# Shaping a nanobody against a putative acetyltransferase

The target was a putative acetyltransferase from Eubacteriales, possibly a single domain of it.

Target sequence: MEFRYEAERIYLTDDHGRMAAEITFHQRSDRAMSIDHTYVSPELQGRGVAADLVKAAADRFRARGLKAVPVCSYAVKWFAQHPEEQDLLKNPSV

Starting nanobody: QVQLVESGGGLVQAGGSLRLSCAASGFTSEILLMAWYRQAPGKEREWVAAIITDNGQTKYADSVKGRFTISRDNAKNTVYLQMNSLKPEDTAVYYCYVYTDEVYWGQGTQVTVSA

A model of the two together, with the target as the first chain:
């Protein structure tokens, strides 16, 4: 499965070139990426695609020295289930 | 007022045991995960152990599997780290960690393991 990468999303297309799954995010002013939305088409559901998208986004942010702020509920739950990835989460300013 | 209060650190000989505690209070959001991290001098902070609160599942870093046990007192939002068969390389400041959809860190408790 080959993800395509843009500045503010990672996505897949189907055999007809239609978007079939995506994760979207935007950079905040504090060097953190807000993870805003995940979508997986019905044809791809149950195959772990959403988890793969969050992992791909996390890997990309880590490589660029950015932190993550999970906003979409899937991403919040994904990080709650992956303690080894929790170090990527933005620590709130004190 | 969210508070995370660690206790139980200290000096112990290699092969010994310590039990860390972290009392969590003041949370208004659901706690999703409680964990321990550690930071040795000159190294980056690393994850040690976690408990996922909705199902009680525990997870461990490879370096501590079989030696450390994380547990939780559900009634008091207190998380424990039982550390057995301690080694000098376990020497670090140990931090309590809570995730709700935001992250919270304790102040840390020193663990020193002498040869």
């Amino acid at each position: 499965m080959e993800f395509r990468y843009e500045a503010e999303r990672i996505y897949l297309t189907d055999d007809h070139g239609r978007m079939a799954a995506e994760i979207t995010f935007h950079q905040r002013s504090d060097r953190a990426m807000s993870i805003d939305h995940t979508y997986v088409s019905p044809e791809l559901q149950g195959r772990g695609v959403a988890a793969d998208l969050v992992k791909a986004a996390a890997d990309r942010f880590r490589a660029r020295g950015l932190k993550a702020v999970p906003v979409c509920s899937y991403a919040v739950k994904w990080f709650a289930q992956h303690p080894e990835e929790q170090d990527l989460l933005k620590n709130p300013s004190v | 007022q969210v508070q995370l209060v660690e206790s139980g650190g200290g000096l112990v000989q290699a092969g010994g045991s310590l039990r860390l505690s972290c009392a969590a209070s003041g949370f208004t959001s659901e706690i999703l995960l409680m964990a321990w991290y550690r930071q040795a001098p000159g190294k980056e902070r690393e994850w040690v152990a976690a408990i996922i609160t909705d199902n009680g599942q525990t997870k461990y870093a490879d370096s501590v599997k079989g030696r450390f046990t994380i547990s939780r007192d559900n009634a008091k939002n207190t998380v424990y780290l039982q550390m057995n068969s301690l080694k000098p390389e376990d020497t670090a400041v140990y931090y309590c960690y809570v995730y709700t959809d935001e992250v919270y860190w304790g102040q840390g408790t020193q663990v020193t393991v002498s040869a």

Every structure and binding effect here came from computation, and none was measured. Numbering is sequential along each chain, with no antibody scheme applied.

The nanobody sat across a helical patch of the target and the loop after it. Its L32 and L33 in CDR1 met target A80, while L33, framework W47 and CDR2 residues A50 and K59 surrounded target P83. Binder I52 leaned on target Q81, whose backbone hydrogen-bonded to K59. From CDR3, Y97 hydrogen-bonded to target Q86, and Y99 bonded to the backbone of target V76 while touching F79, A80, Q86 and L89. Binder D101 rested on target V76, and binder V103 on the target's L89, N91 and P92.

Each step was compared with the baseline, the best design up to that point.

## 1. Q57→R and D101→T

The predicted effect was neutral, and the baseline stayed. In CDR2, arginine turned a glancing contact with target Q81 into a hydrogen bond, while threonine kept the CDR3 contact with target V76. An exposed hydrogen bond may gain little, since water offers competing partners.

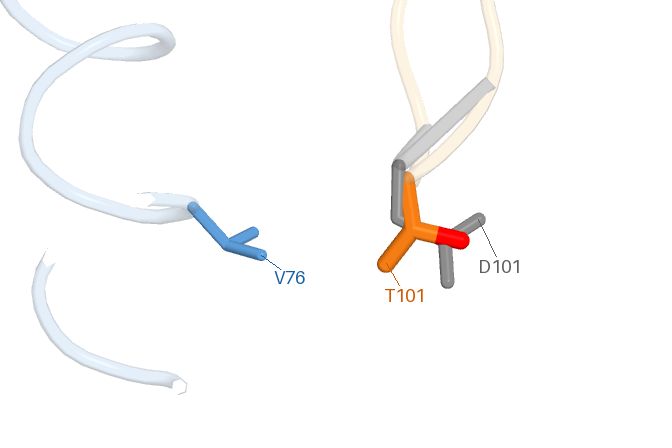
D101→T beside target V76, with the old side chain gray, the new one orange and target residues blue. These views use one predicted model apiece and draw its polar contacts as dashes; some don't hold up in repeat predictions, and the text doesn't count them.

## 2. I52→V, Q57→Y and Y99→D

The calculation strongly disfavored this set and could not place the binder reliably. Aspartate would put a short, charged group where Y99 had covered the target's nonpolar V76, F79 and L89. That made it a likely culprit, although the CDR2 replacements near target Q81 could have contributed.

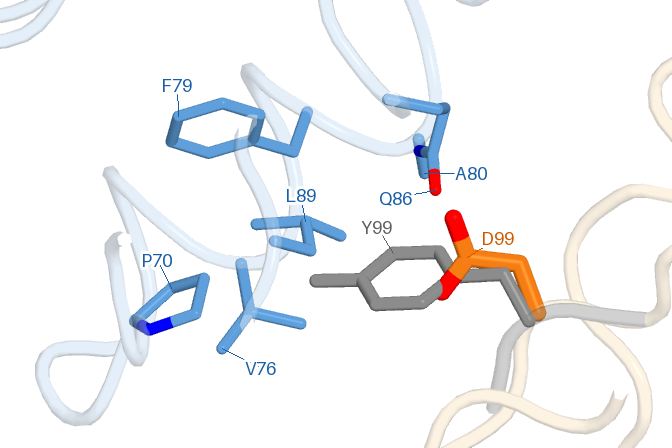
Y99→D, laid onto the earlier pose, among target V76, F79, A80, Q86 and L89.

## 3. T53→I and D54→S

Predicted binding was essentially unchanged, so neither replacement was kept. Both lay at the CDR2 fringe: position 53 had no lasting target contact in either form, and serine brushed target Q81 just as aspartate had.

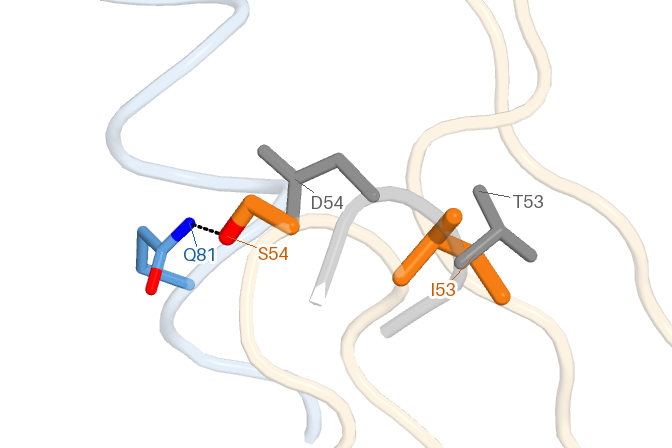
T53→I and D54→S near target Q81.

## 4. L33→F, Y99→F and D101→S

Together these were predicted to impair binding severely, and no dependable pose emerged. Phenylalanine at 99 lacked the hydroxyl available for bonding to the target's V76 backbone, while at 33 it added bulk beside target A80 and P83. Neither could be separated from the smaller change at 101.

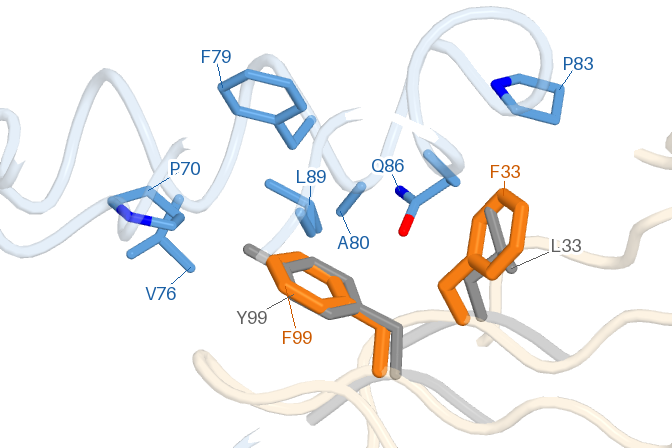
Y99→F and L33→F with target V76, F79, A80, P83 and Q86.

## 5. I52→V, D54→N and Y99→R

The predicted effect was strongly negative, with the binding arrangement left uncertain. Arginine is long enough to replace tyrosine, but its flexible, charged side chain probably suited the surface around target F79 and L89 poorly. The two CDR2 changes near target Q81 were chemically milder.

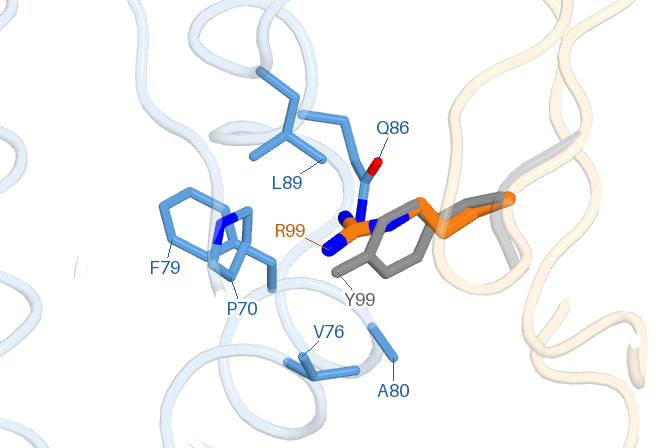
Y99→R, overlaid on the earlier pose, with target V76, F79, A80, Q86 and L89.

## 6. L32→Y, D54→G and D101→F

This combination was predicted to destabilize the complex. Aromatic rings replaced the smaller side chains that had met target A80 and V76, and glycine may have loosened CDR2. Crowding was plausible, but there was no trustworthy pose in which to check it.

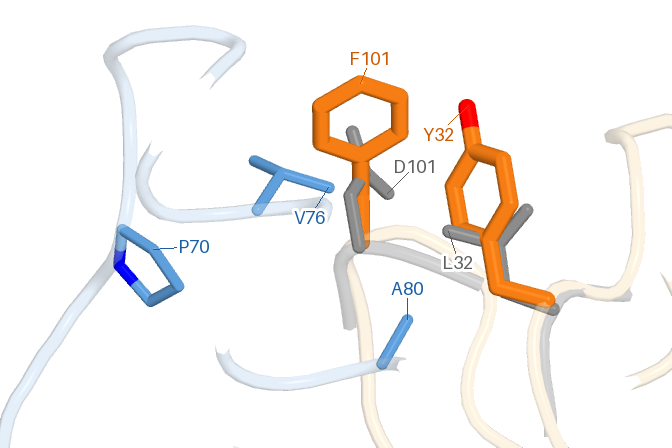
L32→Y and D101→F near target P70, V76 and A80.

## 7. I52→V and D101→N

The calculation rated this pair level with the baseline, which was retained. The shorter valine only grazed target A80 and Q81, asparagine still lay against target V76, and binder L33 picked up target Q86. This tolerance suggested that I52→V had not been the main problem in steps 2 and 5.

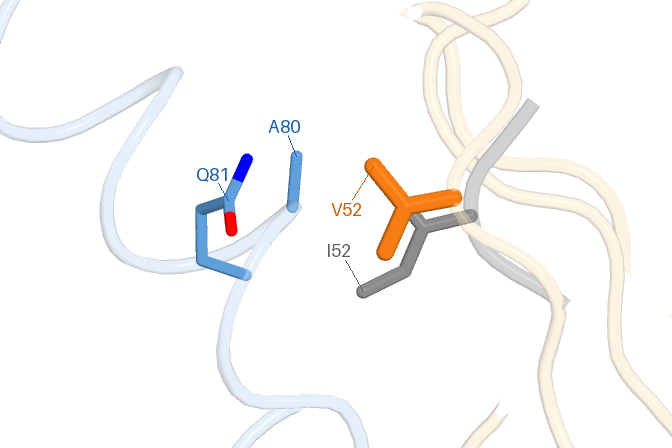
I52→V beside target A80 and Q81.

## 8. Y99→F and V103→D

These replacements were predicted to weaken the complex greatly, and the binder found no well-defined position. Besides removing the tyrosine hydroxyl, they put a carboxylate where valine had met target L89, N91 and P92. Either a lost hydrogen bond or a charge against nonpolar side chains could have been costly.

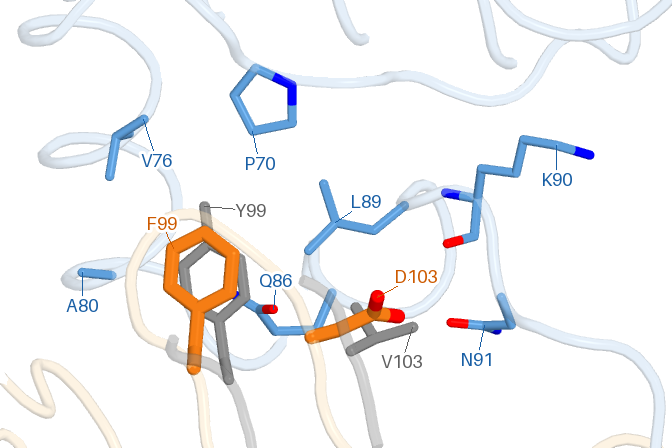
Y99→F and V103→D with target V76, Q86, L89, K90 and N91.

## 9. D101→N and V103→P

The predicted effect was positive, and this design became the baseline. Asparagine preserved the contact with target V76, while proline kept valine's partners and added target K90. Binder L33 and framework Y37 also reached target Q86, and binder E102 reached target P92.

Proline restricts the backbone and may have held CDR3 against the target loop. It was the likelier contributor, given the neutral step 7, but was never tested alone.

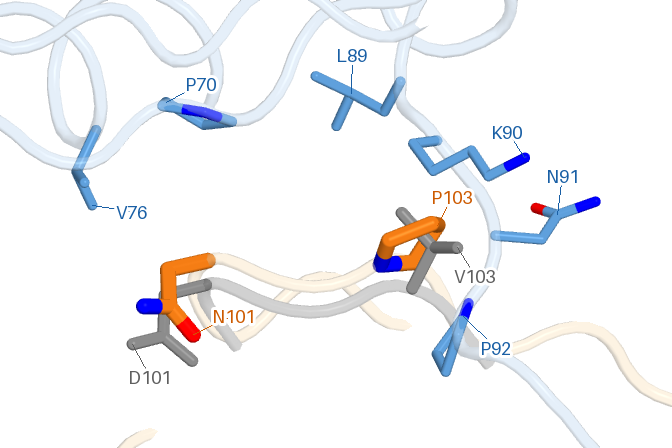
V103→P and D101→N with target V76, L89, K90, N91 and P92.

## 10. L32→M, L33→W and Y97→L

The calculation heavily disfavored this trio and gave no reliable placement. Tryptophan demanded much more room than L33 had occupied against target P83 and Q86. Leucine at 97 could not keep the hydrogen bond to target Q86, and methionine altered the side chain facing target A80, so the cause remained open.

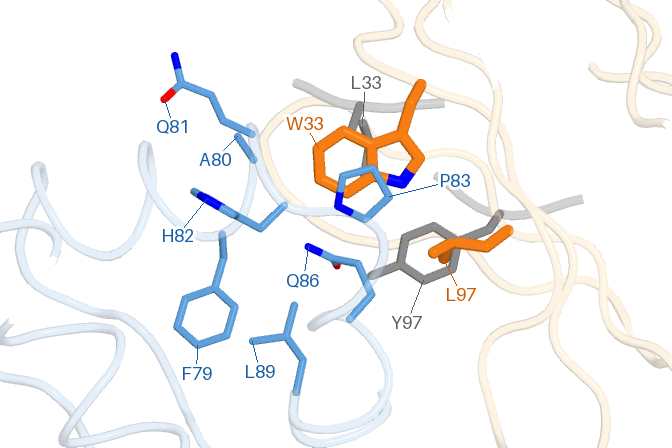
L33→W and Y97→L with target A80, P83, Q86 and L89.

## 11. N101→V

This single replacement was predicted to impair binding. Valine touched target V76 just as asparagine had, so the contacts did not explain the loss. Threonine, similar in shape, had been tolerated in step 1, hinting that a fully nonpolar side chain suited this part of CDR3 less well.

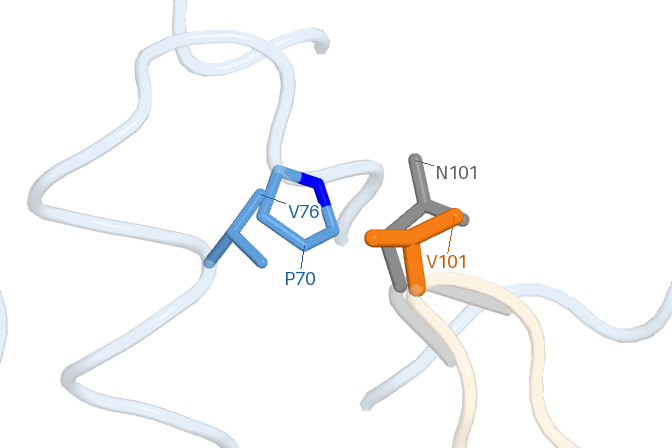
N101→V near target P70 and V76.

## 12. Y99→S

Serine was disfavored by the calculation. It hydrogen-bonded to target Q86, and binder N101 gained contact and a backbone hydrogen bond at target P70. However, the tyrosine's bond to the target's V76 backbone was gone, as was its cover over F79, A80 and L89. New polar contacts apparently could not make up for the ring and its reach.

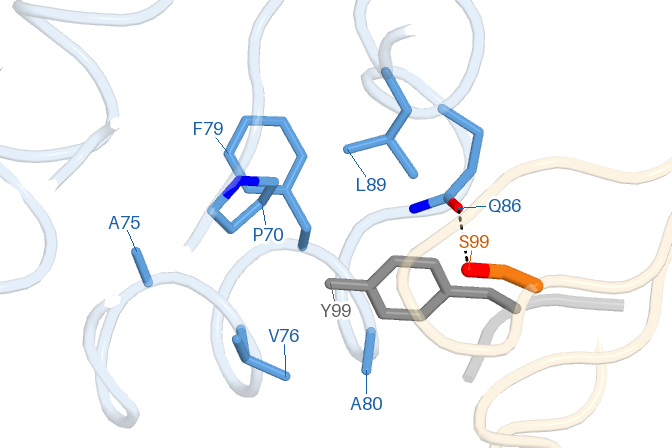
Y99→S among target P70, V76, F79, A80, Q86 and L89.

## 13. L33→I and K59→Q

The pair had a large negative predicted effect and left the pose unresolved. Both positions had flanked target P83. Isoleucine branches closer to the backbone than leucine and may have fitted poorly, while the shorter, uncharged glutamine may have lost lysine's bond to the target's Q81 backbone.

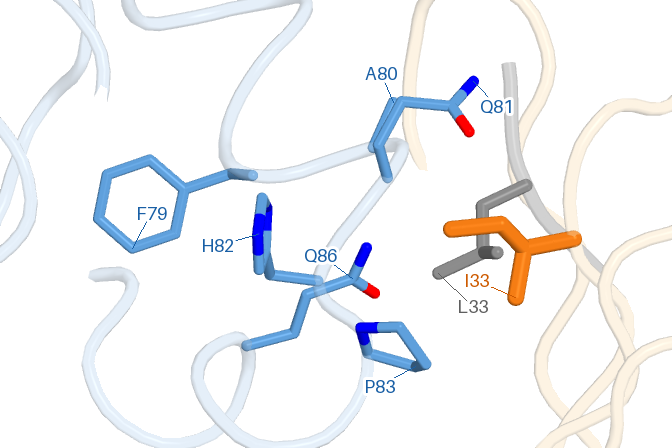
L33→I near target A80, P83 and Q86.

## 14. L32→F and I52→D

These changes were predicted to destabilize the complex markedly. Phenylalanine met target V76 and K77 in place of A80, while aspartate gave up isoleucine's contact with target Q81 and merely skimmed K77. The switch of partners suggested a shifted binder, with no benefit evident from bringing an acid near that lysine.

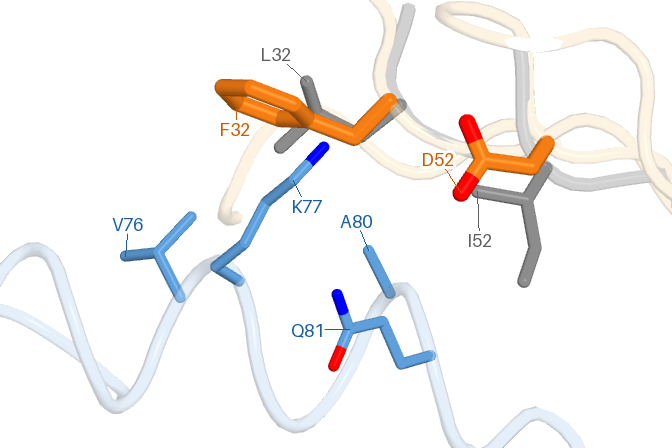
L32→F and I52→D with target V76, K77, A80 and Q81.

## 15. A50→W and Y99→L

Predicted binding fell sharply, and the calculation settled on no clear pose. Tryptophan probably overfilled the space where alanine had met target P83. Leucine kept position 99 hydrophobic but offered no side-chain hydrogen bond to target V76. Either could have accounted for the result.

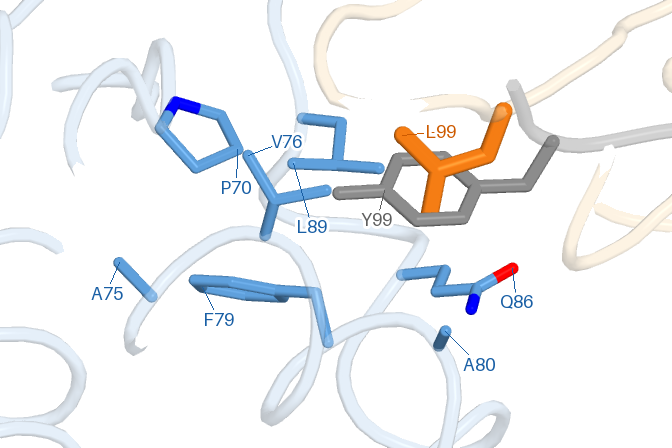
Y99→L among target V76, F79, A80, Q86 and L89.

## 16. Y97→L

On its own, leucine was predicted to improve binding greatly, and it entered the baseline. It stayed against target Q86 but gave up tyrosine's hydrogen bond. Binder L33 regained target A80 and binder Y37 reached target P83, while binder P103 lost target P92.

The smaller side chain may have let the neighboring surfaces settle together. The result also pointed to the CDR1 replacements as the trouble in step 10.

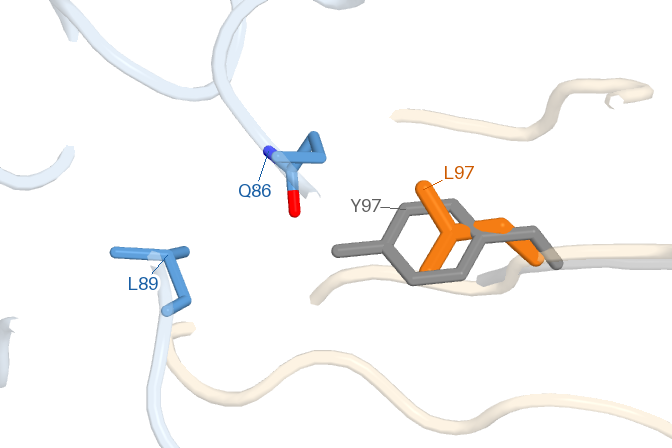
Y97→L beside target Q86 and L89.

## 17. E30→P, N101→G and E102→K

The calculation favored this set, which was carried forward. Position 30 in CDR1 remained clear of the target, glycine only brushed target P70 and V76, and lysine kept glutamate's contact with target P92. Binder Y37 gained hydrogen bonds to the target backbone at E84, Q86 and D87, although it lost its packing against P83 and binder L33 lost A80.

Glycine's flexibility may have let the binder reseat, and removing two glutamates may have eased its approach to an acidic target. No single replacement could be credited.

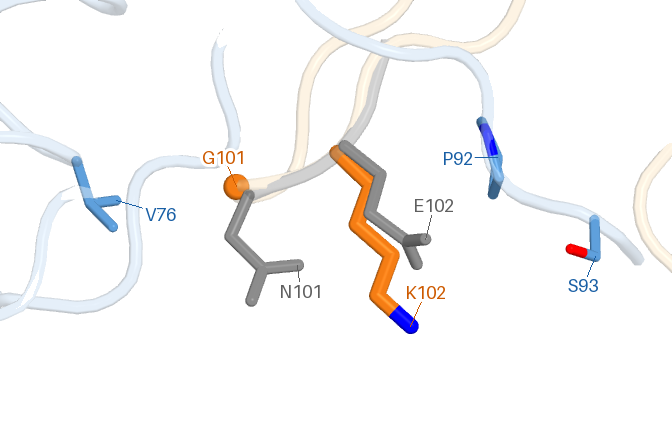
N101→G and E102→K with target V76, P92 and S93.

## 18. L33→F

Phenylalanine was predicted to destabilize the complex severely. It kept leucine's contacts with target P83 and Q86 and added A80, but binder Y37 lost its bond to the target's D87 backbone and binder I52 lost target Q81. The ring probably wedged the surfaces apart, consistent with the poor predictions in steps 4 and 10.

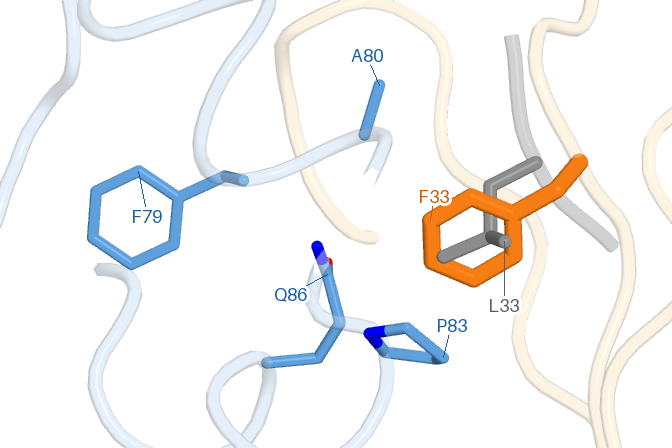
L33→F with target F79, A80, P83 and Q86.

## The resulting design and what the target wants

The best design came from step 17 and carried E30→P, Y97→L, D101→G, E102→K and V103→P. It had a confidently modelled interface and far better predicted binding than the start.

Final nanobody: QVQLVESGGGLVQAGGSLRLSCAASGFTSPILLMAWYRQAPGKEREWVAAIITDNGQTKYADSVKGRFTISRDNAKNTVYLQMNSLKPEDTAVYYCLVYTGKPYWGQGTQVTVSA

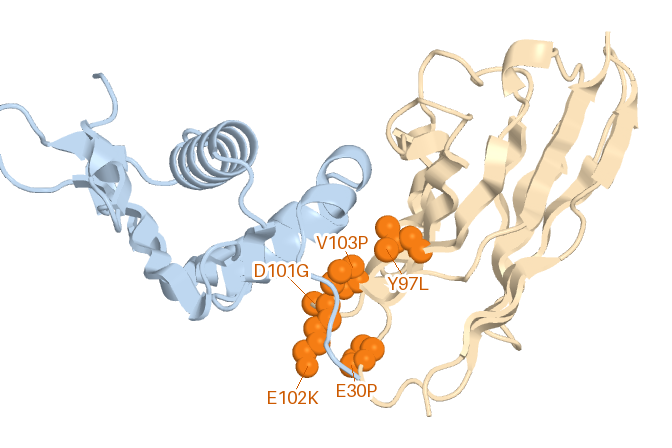
The whole final complex, with the target pale blue, the binder pale orange and side chains that differ from the start as orange spheres.

The predictions favored a close fit around the target's helical patch. Binder position 99 did best as tyrosine, spanning target V76, F79, A80, Q86 and L89 and bonding to the V76 backbone. Every variant that replaced it fared worse, though only serine was tested alone. Leucine was favored at 97, against target Q86, and at 33, against target P83 and Q86.

Around these, the best model kept binder A50 and W47 against target P83, and binder I52 and K59 at target Q81. Framework Y37 hydrogen-bonded to the target backbone between P83 and D87. At the target loop, the favored combination had glycine at binder position 101, lysine at 102 and proline at 103, with binder Y104 touching target P92 and binder W105 bonding to target N91.

The calculations argued against an aromatic ring at 33 and valine at 101. Less directly, they discouraged added bulk at 32 or 50 and charge at 52, 99 or 103. Changes at 53, 54 and 57 brought no predicted gain. Overall, side chains that fitted the available space were favored over those that simply added a contact or a hydrogen bond.